Substitutions in an antibody against a bacterial short subunit dehydrogenase

The target is a bacterial short subunit dehydrogenase, possibly one domain of it: MNRLNEKVALVMGAGRGIGRATAKLFASEGAKVAVLSRTQTQIDAVVSEIAAAGGTAIGIRCDISEAEQILSAVDKVVTTWGAIDILVNNALDSSVVFSTVGLLPVSMTPC

The starting antibody Fv, numbered sequentially along each chain: VH: EVQLVESGGGLVKPGGSLKLSCAASGFTFSNYHMSWVRQTPEKRLEWVAMIWDDGSGTYYPDSVKGRFTISRDNAKNTLYLQMSSLRSEDTAMYYCARGFYLYGYDYWGQGTLVTVSS VL: DIQMTQSPASQSASLGESVTITCLASQTKKMYVAWYQQKPGKSPQLLIYAASNLADGVPSRFSGSGSGTKFSFKISSLQAEDFVSYYCQQRYGASVTFGGGTKLEIK

Here is the predicted structure of the unmutated complex.
């Protein structure tokens, strides 16, 4: 069931673990998924897995401890797909994410 | 101190080509998306190109798409605009502008003048 | 592309007065609106971003507001240096467009 059809989701920490599983699930529900991680090889693997399953994703290397990188990543997602509907923060220290995201006119929907 | 210094403007005939440069200093150039914005003689401001911080994405309005190419050399802290098939309506002051993420442009250079005339 | 219709094109006012400049967007989208000041012979300078946030170092007499399709920019208690040109700018996706500008002139 395409519960997230045409939604744009940005998933932080999406290179492995729960974040990777979340990114793949969202794409399987019709979302366009931005896969954010510090590790390019993990990003490439997740994007490839989503593409192989018929989903839509882009990969962005991002260190979420750095506000500039978060803002640059959000800019890339908005440039690609127009807006962000869903933000998934899958990180132990999210203080930079919360203060940075608070400056964005985006919708935040918890999973 | 953030500085952006454009160069390479001049007089060119219609159909001609020109390459603009922008030297950046005072910030980590590779962390920022960069744009070219022009101002016409009528004082209209027009965005003409954007490039991602790592150079992997470029974007243009329809008015210049296929004729202009933005590029960057992060090792040299330099932004470029290759213009071809120039038209009289391309006459403008061309500004190098630092992206302020989604919000606009927080630093602009002084501009370099491009005049396209027979 | 979203068109930004800026009004007025010019405005006369006296020192100490307040003025409001508006930009109307052609569509309702999640867009990012900025306002710039441009002094004669200089490049634009960012004053307001995301419709209502002051850029660093901008005096508090400048303010912005708006959502949807209508965005307003206000200067309270006009100073001599404020009689210059102002532009709005929107961003949606990759697309950036500017309003036509407003020249503010002293009476």
């Amino acid at each position: 069931m395409n519960r997230l059809n045409e939604k744009v989701a940005l998933v932080m920490g999406a290179g492995r673990g729960i974040g990777r599983a979340t990114a793949k699930l969202f794409a399987s529900e019709g979302a366009k998924v931005a896969v954010l991680s510090r590790t390019q090889t993990q990003i490439d693997a997740v994007v490839s897995e989503i593409a192989a399953a018929g989903g839509t994703a882009i990969g962005i290397r991002c260190d979420i401890s750095e506000a500039e990188q978060i803002l640059s990543a959000v800019d890339k997602v908005v440039t690609t797909w127009g807006a962000i509907d869903i933000l998934v923060n899958n990180a132990l220290d999210s203080s930079v994410v919360f203060s940075t995201v608070g400056l964005l006119p985006v919708s935040m929907t918890p999973c | 101190e953030v500085q952006l210094v454009e160069s390479g403007g001049g007089l060119v005939k219609p159909g001609g080509s020109l390459k603009l440069s922008c030297a950046a200093s005072g910030f980590t150039f590779s962390n920022y998306h960069m744009s070219w914005v022009r101002q016409t003689p009528e004082k209209r401001l027009e965005w003409v190109a954007m490039i991602w911080d790592d150079g992997s994405g470029t974007y243009y309005p329809d008015s210049v798409k296929g004729r202009f190419t933005i590029s960057r050399d992060n090792a040299k802290n330099t932004l470029y605009l290759q213009m071809s098939s120039l038209r009289s309506e391309d006459t403008a002051m061309y500004y190098c502008a630092r992206g302020f993420y989604l919000y606009g442009y927080d630093y602009w250079g002084q501009g370099t003048l491009v005049t396209v005339s027979s | 592309d979203i068109q930004m219709t800026q009004s007025p094109a010019s405005q006369s006012a006296s020192l100490g007065e307040s003025v409001t400049i508006t930009c109307l967007a052609s569509q309702t989208k999640k867009m990012y609106v900025a306002w710039y000041q441009q002094k004669p012979g200089k490049s634009p300078q960012l004053l307001i971003y995301a419709a209502s946030n002051l850029a660093d170092g901008v005096p508090s007499r400048f303010s912005g507001s708006g959502s949807g399709t209508k965005f307003s920019f206000k200067i309270s208690s006009l100073q001599a240096e404020d009689f210059v040109s102002y532009y709005c700018q929107q961003r949606y996706g990759a697309s950036v467009t500017f309003g036509g500008g407003t020249k503010l002139e002293i009476k």

All structures and binding effects here are computed, so they are presumably sensible estimates, but none has been measured.

What does light-chain M31I + A94P do, when Met31 has no lasting contact and Ala94 only grazes target Thr79? Result: The candidate is predicted to be neutral, and the starting design stays. Ile31 remains out of contact, while Pro94 rests against Thr79, a closer fit that brings no evident advantage here.

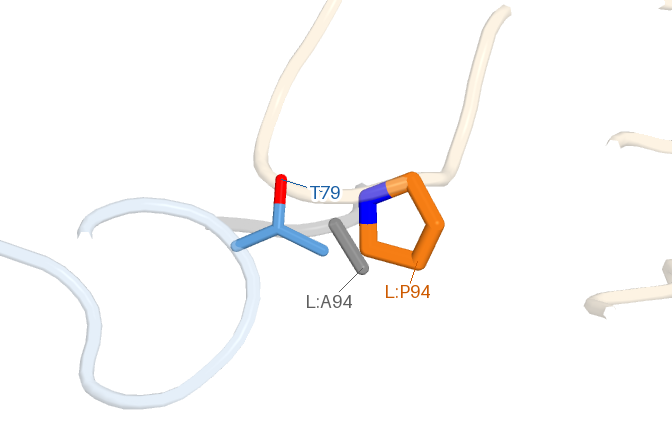
Light-chain A94P beside target Thr79, with the old side chain gray, the new one orange and target residues blue. In every panel, a dashed line is a polar contact in that particular model; the text counts only contacts that most of the models share.

Heavy-chain Tyr59 lies against target Thr79, and light-chain Tyr32 against target Pro105. What follows from heavy-chain Y59H + light-chain Y32M? Result: The candidate ranks about level and is set aside. His59 only brushes Thr79, and Met32 keeps the Pro105 contact, suggesting that a flexible nonpolar chain can stand in for that ring.

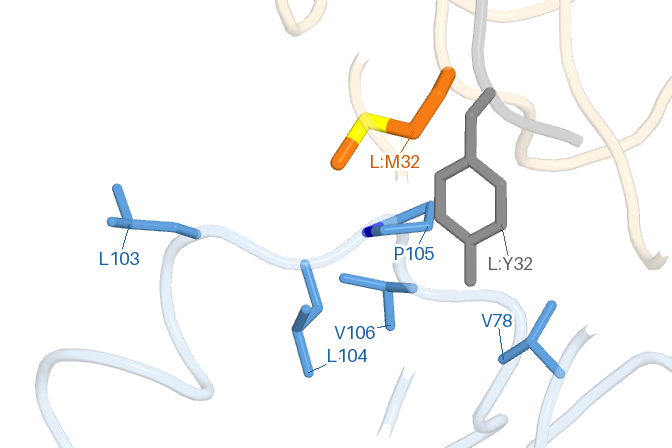
Light-chain Y32M near target Val78, Leu104 and Pro105.

How does heavy-chain N31R + Y103G fare, given that Asn31 makes no steady contact and Tyr103 skims target Leu71, Leu103 and Leu104? Result: The calculation shows no real preference, so nothing is kept. Arg31 reaches target Glu68 and Gln69, while Gly103 touches nothing. Light-chain Lys30 gains contacts, but heavy-chain Leu102 leaves target Asp75 and Val78, so gains and losses may cancel.

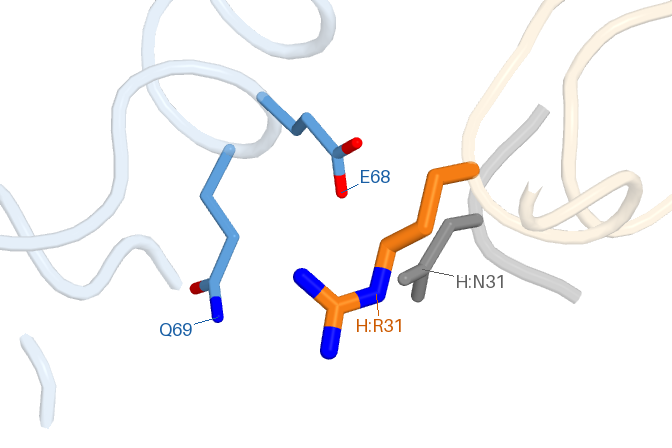
Heavy-chain N31R with target Glu68 and Gln69.

What about light-chain Y32M + A94L, replacing the tyrosine on target Pro105 and the alanine at the edge of target Thr79? Result: It scores about the same and is not adopted. Met32 holds Pro105 and Leu94 meets Thr79, but heavy-chain Tyr59 loses that threonine, perhaps simply trading one contact for another.

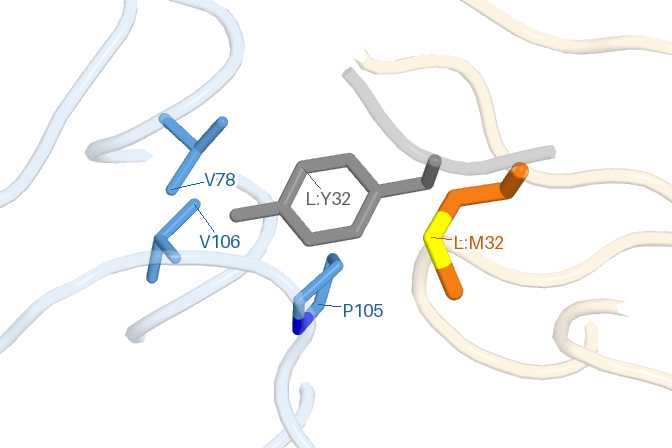
Light-chain Y32M beside target Val78, Pro105 and Val106.

Heavy-chain Tyr59 sits firmly on target Thr79, and light-chain Ala94 loosely. Where does heavy-chain Y59L + light-chain A94L land? Result: It ranks lower and is dropped. Leu94 again meets Thr79, while Leu59 hardly reaches it. Since A94L was tolerated in the previous pairing, suspicion falls on Y59L, although histidine's equally faint contact there carried no clear cost.

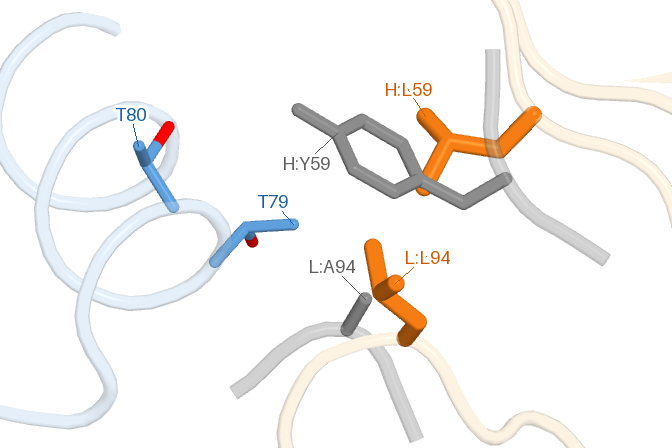
Heavy-chain Y59L and light-chain A94L around target Thr79 and Thr80.

Heavy-chain Asp54 forms a salt bridge with target Lys76, while Tyr103 skims the target's leucines. What is the effect of heavy-chain D54F + Y103S? Result: The pair is predicted to be deleterious and is discarded. Neither new residue holds a contact, although light-chain Tyr32 gains target Val78. Exchanging a charge pair for an unpartnered hydrophobic ring is a plausible cost.

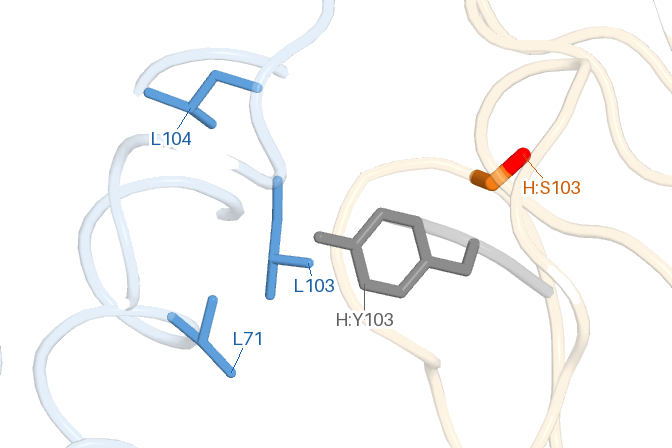
Heavy-chain Y103S near target Leu71, Leu103 and Leu104.

In the third light-chain loop, Arg91 makes a salt bridge to target Asp75 and a hydrogen bond to target Thr79, and Tyr92 covers target Gly82. What happens with light-chain R91M + Y92T? Result: The candidate scores far below the best design so far and is rejected. The antibody can no longer be placed reliably. Methionine cannot reproduce arginine's polar bonds, which may matter, but the lost tyrosine could contribute too.

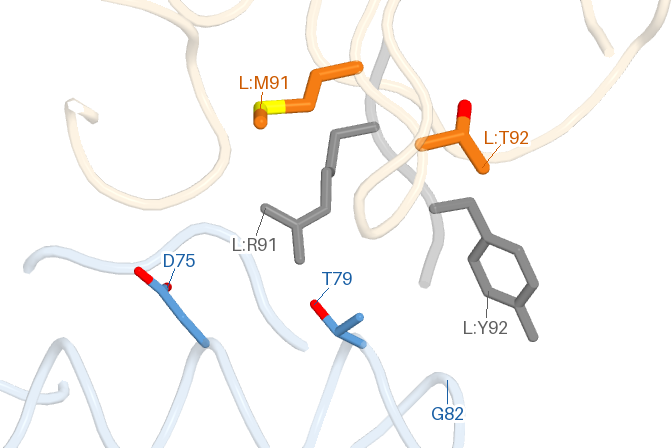
Light-chain R91M + Y92T with target Asp75, Thr79 and Gly82.

Consider heavy-chain D54N + L102G + Y103F. Asp54 pairs with target Lys76, Leu102 nestles among target Val74, Asp75, Val78 and Leu104, and Tyr103 skims the target's leucines. How does the trio compare? Result: It is predicted to be neutral and is not retained. Asn54 only brushes Lys76, but the Gly102 backbone hydrogen-bonds to Asp75 and Phe103 settles on target Leu71, Leu103 and Leu104. These contacts may compensate for the lost salt bridge and leucine side chain.

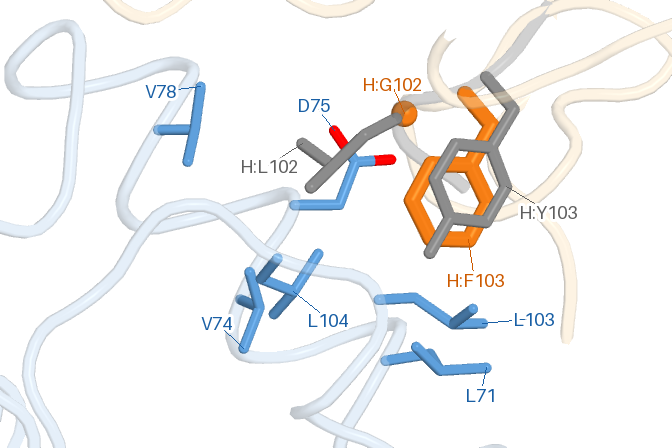
Heavy-chain L102G + Y103F among target Leu71, Asp75, Leu103 and Leu104.

What comes of heavy-chain D54W + Y101W with light-chain R91Y? Asp54 pairs with target Lys76, Tyr101 leans on target Glu68 and Leu71, and Arg91 bonds to target Asp75 and Thr79. Result: The calculation strongly disfavors the candidate, which is dropped. Its position on the target is too uncertain to assign contacts. Removing charge pairs while adding bulky rings is a likely cause, with no single substitution to blame.

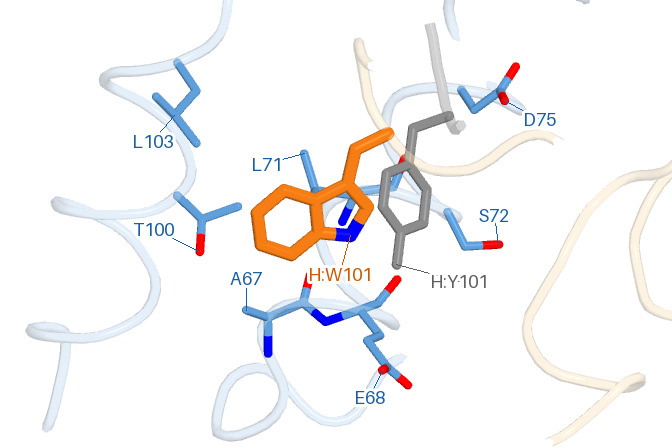
Heavy-chain Y101W, laid onto the earlier design's pose, near target Glu68, Leu71 and Asp75.

Heavy-chain Trp52 lies across target Lys76 and Thr79, heavy-chain Phe100 has no steady partner, and light-chain Ala94 grazes Thr79. How does heavy-chain W52F + F100S with light-chain A94P rank? Result: It ranks higher and becomes the best design so far. Phe52 keeps tryptophan's contacts, Ser100 edges toward target Leu71 and Asp75, and Pro94 rests on Thr79. Heavy-chain Asn31 and Tyr32 now engage target Glu68, while heavy-chain Tyr101 leaves Leu71 and Leu102 loses some contacts. Smaller side chains may let the loops reseat, though the credit cannot be divided.

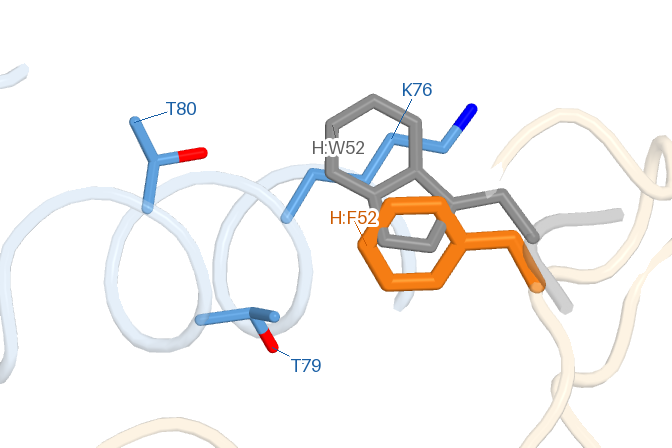
Heavy-chain W52F beside target Lys76, Thr79 and Thr80.

In this new design, heavy-chain Gly99 just reaches target Asp75, while Tyr101 hydrogen-bonds to it through the backbone and touches target Val78. What does heavy-chain G99D + Y101N bring? Result: The pair is predicted to be beneficial and is carried forward. Asp99 stays peripheral, while Asn101 keeps those contacts, lies against Asp75 and hydrogen-bonds to target Thr79. Heavy-chain Ser100 and the Leu102 backbone also bond to Asp75, whose carboxylate suits such donors. This network apparently outweighs light-chain Arg91 losing its bonds to Asp75 and Thr79.

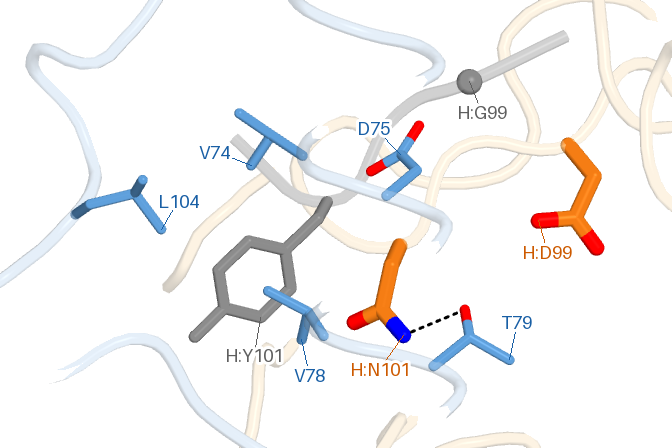
Heavy-chain G99D + Y101N near target Asp75, Val78 and Thr79.

Heavy-chain Asn101 now contacts target Asp75, Val78 and Thr79, and Tyr103 lies on target Leu71 and Leu103. What is expected of heavy-chain N101A + Y103H? Result: The candidate is expected to be a stronger binder and takes over as the best design so far. Ala101 keeps the backbone bond to Asp75 and the Val78 contact, and His103 keeps Leu71. Heavy-chain Leu102 regains Val78, and light-chain Arg91 recovers its bond to Thr79. Alanine may leave room for these neighbors, though histidine's share is unknown.

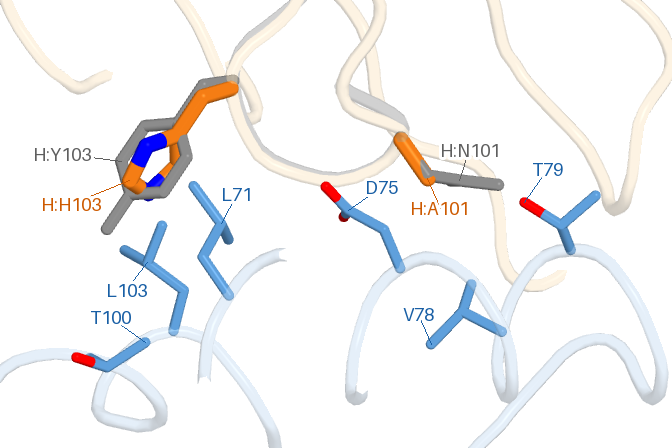
Heavy-chain N101A + Y103H with target Leu71, Asp75, Val78 and Thr79.

Heavy-chain Asn31 hydrogen-bonds to target Glu68, while heavy-chain Tyr59 and light-chain Pro94 rest on target Thr79. How does heavy-chain N31Y + Y59F with light-chain P94I do? Result: It scores below the best design so far and is discarded. Phe59 and Ile94 still touch Thr79, and Tyr31 touches Glu68 without the hydrogen bond. That missing bond may outweigh the nonpolar contacts gained elsewhere.

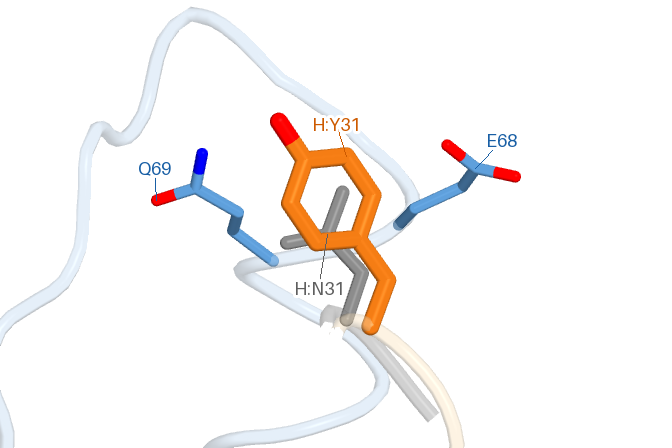
Heavy-chain N31Y beside target Glu68 and Gln69.

Heavy-chain Met50 and light-chain Pro94 both contact target Thr79, and light-chain Gly93 skirts target Val78, Thr79 and Gly82. What follows from heavy-chain M50L with light-chain G93L + P94W? Result: The set is predicted to be strongly deleterious and is rejected. No dependable binding arrangement emerges. Leucine and tryptophan may overcrowd the space around Thr79, or the loop may need glycine's flexibility.

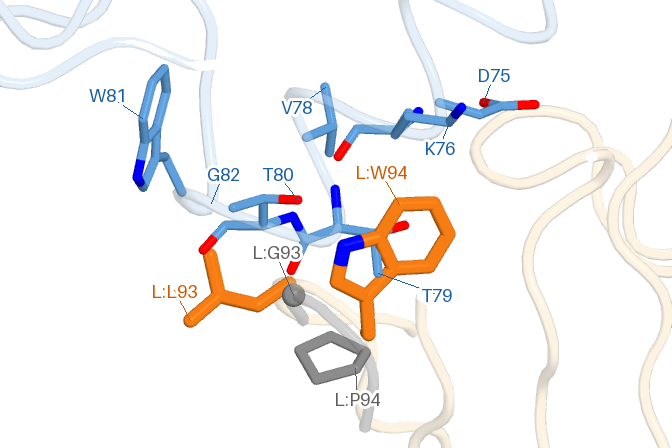
Light-chain G93L + P94W, laid onto the earlier design's pose, near target Val78, Thr79 and Gly82.

In the second heavy-chain loop, Phe52 covers target Lys76 and Thr79, Ser56 brushes Lys76, and Tyr59 meets Thr79. Where does heavy-chain F52D + S56Q + Y59H fall? Result: It ranks lower, so the design stands. His59 keeps Thr79, but Asp52 and Gln56 have no stable partner, and heavy-chain His33 loses its hold on target Ser72. Despite the nearby lysine, position 52 seems better served by a ring than by a negative charge.

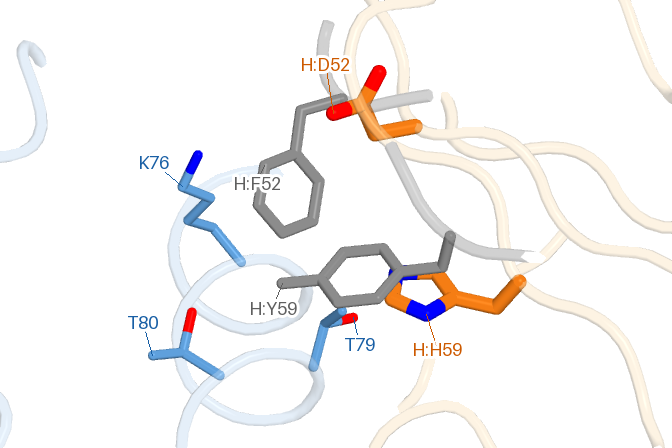
Heavy-chain F52D + Y59H with target Lys76, Thr79 and Thr80.

What about heavy-chain S56N + Y59H + S100I, where Ser56 brushes target Lys76, Tyr59 meets target Thr79, and Ser100 hydrogen-bonds to target Asp75? Result: The candidate is expected to be a much weaker binder and is dropped. Asn56 is out of contact, His59 hardly reaches Thr79, and Ile100 lies on target Leu71. Heavy-chain His103 loses Leu71, and Leu102 loses target Val78. Isoleucine has no hydroxyl to offer Asp75, and its bulk may disturb the loop.

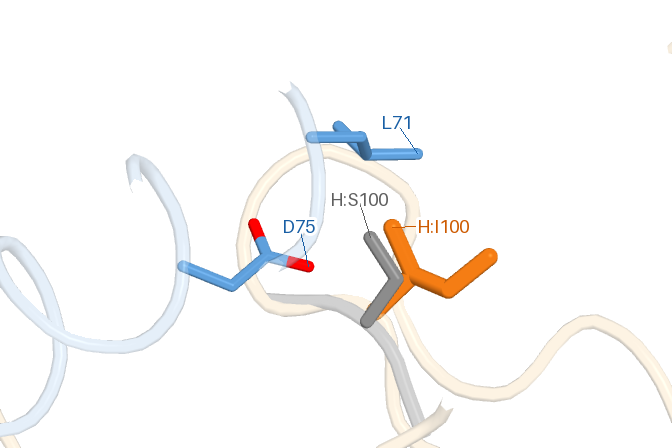
Heavy-chain S100I between target Leu71 and Asp75.

Heavy-chain His33 hydrogen-bonds to target Ser72 and lies against target Asp75 and Lys76, while Ser100 bonds to Asp75. What does heavy-chain H33L + S100H do? Result: It is disfavored by the calculation and is not kept. Leu33 retains only Asp75, and His100 meets target Leu71 instead of Asp75. Salt bridges from heavy-chain Asp54 to Lys76 and light-chain Lys30 to target Asp85 also vanish. Nonpolar contact seems a poor replacement for these polar bonds.

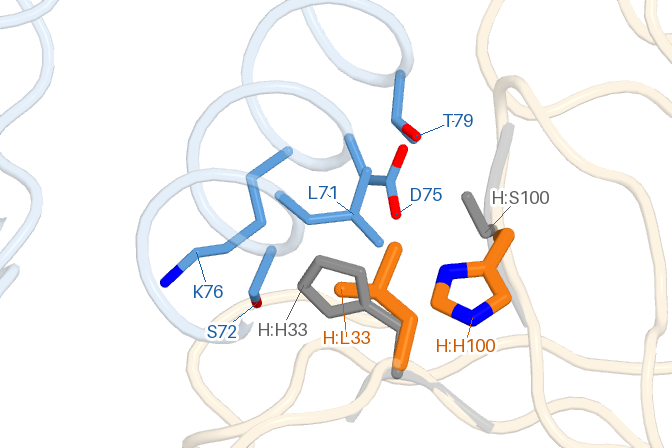
Heavy-chain H33L + S100H near target Leu71, Ser72 and Asp75.

Heavy-chain Phe52 covers target Lys76 and Thr79, while Leu102 touches target Val74, Val78 and Leu104 and bonds to target Asp75 through its backbone. How does heavy-chain F52W + L102R compare? Result: It scores below the best design so far and is set aside. Trp52 keeps Lys76 and hydrogen-bonds to Thr79. Arg102 keeps the valines and forms a salt bridge with Asp75, but loses Leu104 and the backbone bond. Heavy-chain Ser100 also releases Asp75, so the new charge pair may come at the expense of a better network.

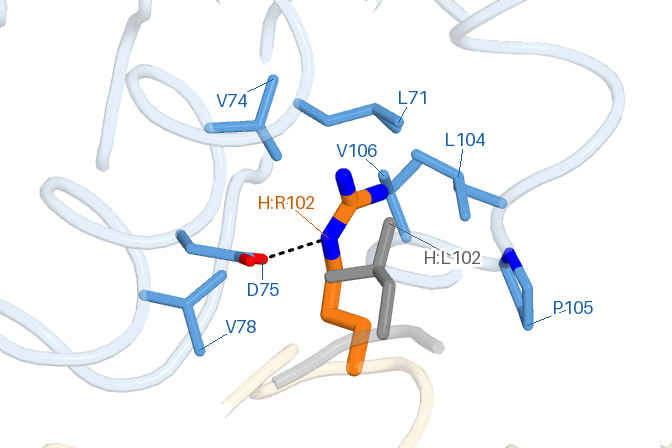
Heavy-chain L102R among target Val74, Asp75, Val78 and Leu104.

The overall best design carries heavy-chain W52F + G99D + F100S + Y101A + Y103H and light-chain A94P. It ranks far higher than the start, with a confidently predicted interface: VH: EVQLVESGGGLVKPGGSLKLSCAASGFTFSNYHMSWVRQTPEKRLEWVAMIFDDGSGTYYPDSVKGRFTISRDNAKNTLYLQMSSLRSEDTAMYYCARDSALHGYDYWGQGTLVTVSS VL: DIQMTQSPASQSASLGESVTITCLASQTKKMYVAWYQQKPGKSPQLLIYAASNLADGVPSRFSGSGSGTKFSFKISSLQAEDFVSYYCQQRYGPSVTFGGGTKLEIK

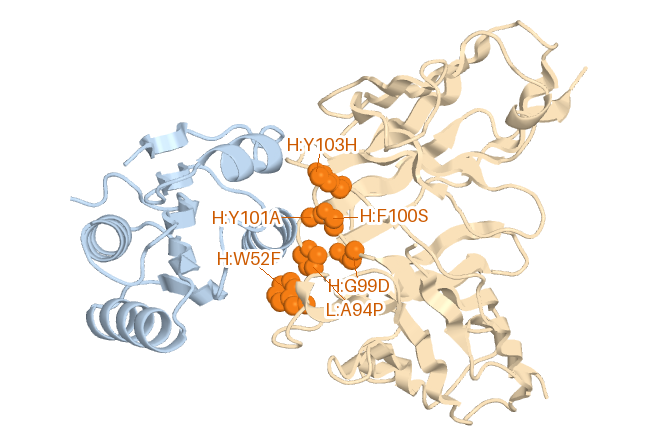
The final complex, target pale blue and antibody pale orange, with side chains that differ from the start as orange spheres.

What, then, does this target want? The predictions favor a binder that follows its helix from Glu68 to Thr79. At target Asp75, they favor a small hydrogen-bond donor, heavy-chain Ser100, supported by the backbone of Ala101 and Leu102. Heavy-chain Leu102 also supplies a nonpolar side chain for target Val74, Val78 and Leu104, and His103 a ring for target Leu71.

Along the helix, they favor hydrogen bonds from heavy-chain Asn31 and Tyr32 to target Glu68 and from His33 to target Ser72. Target Lys76 suits the negative charges of heavy-chain Asp53 and Asp54, with the Phe52 ring alongside. Target Thr79 is enclosed by heavy-chain Met50, Phe52 and Tyr59 and light-chain Pro94, and bonded by light-chain Arg91. Beyond the helix, light-chain Lys30 pairs with target Asp85.

The predictions disfavor candidates that enlarge heavy-chain Ser100, put a charge at heavy-chain 52 or 102, crowd light-chain 93 and 94 together, or swap polar anchors such as light-chain Arg91 and heavy-chain His33 for hydrophobic side chains. Because every candidate combines substitutions, these single-position preferences remain inferences.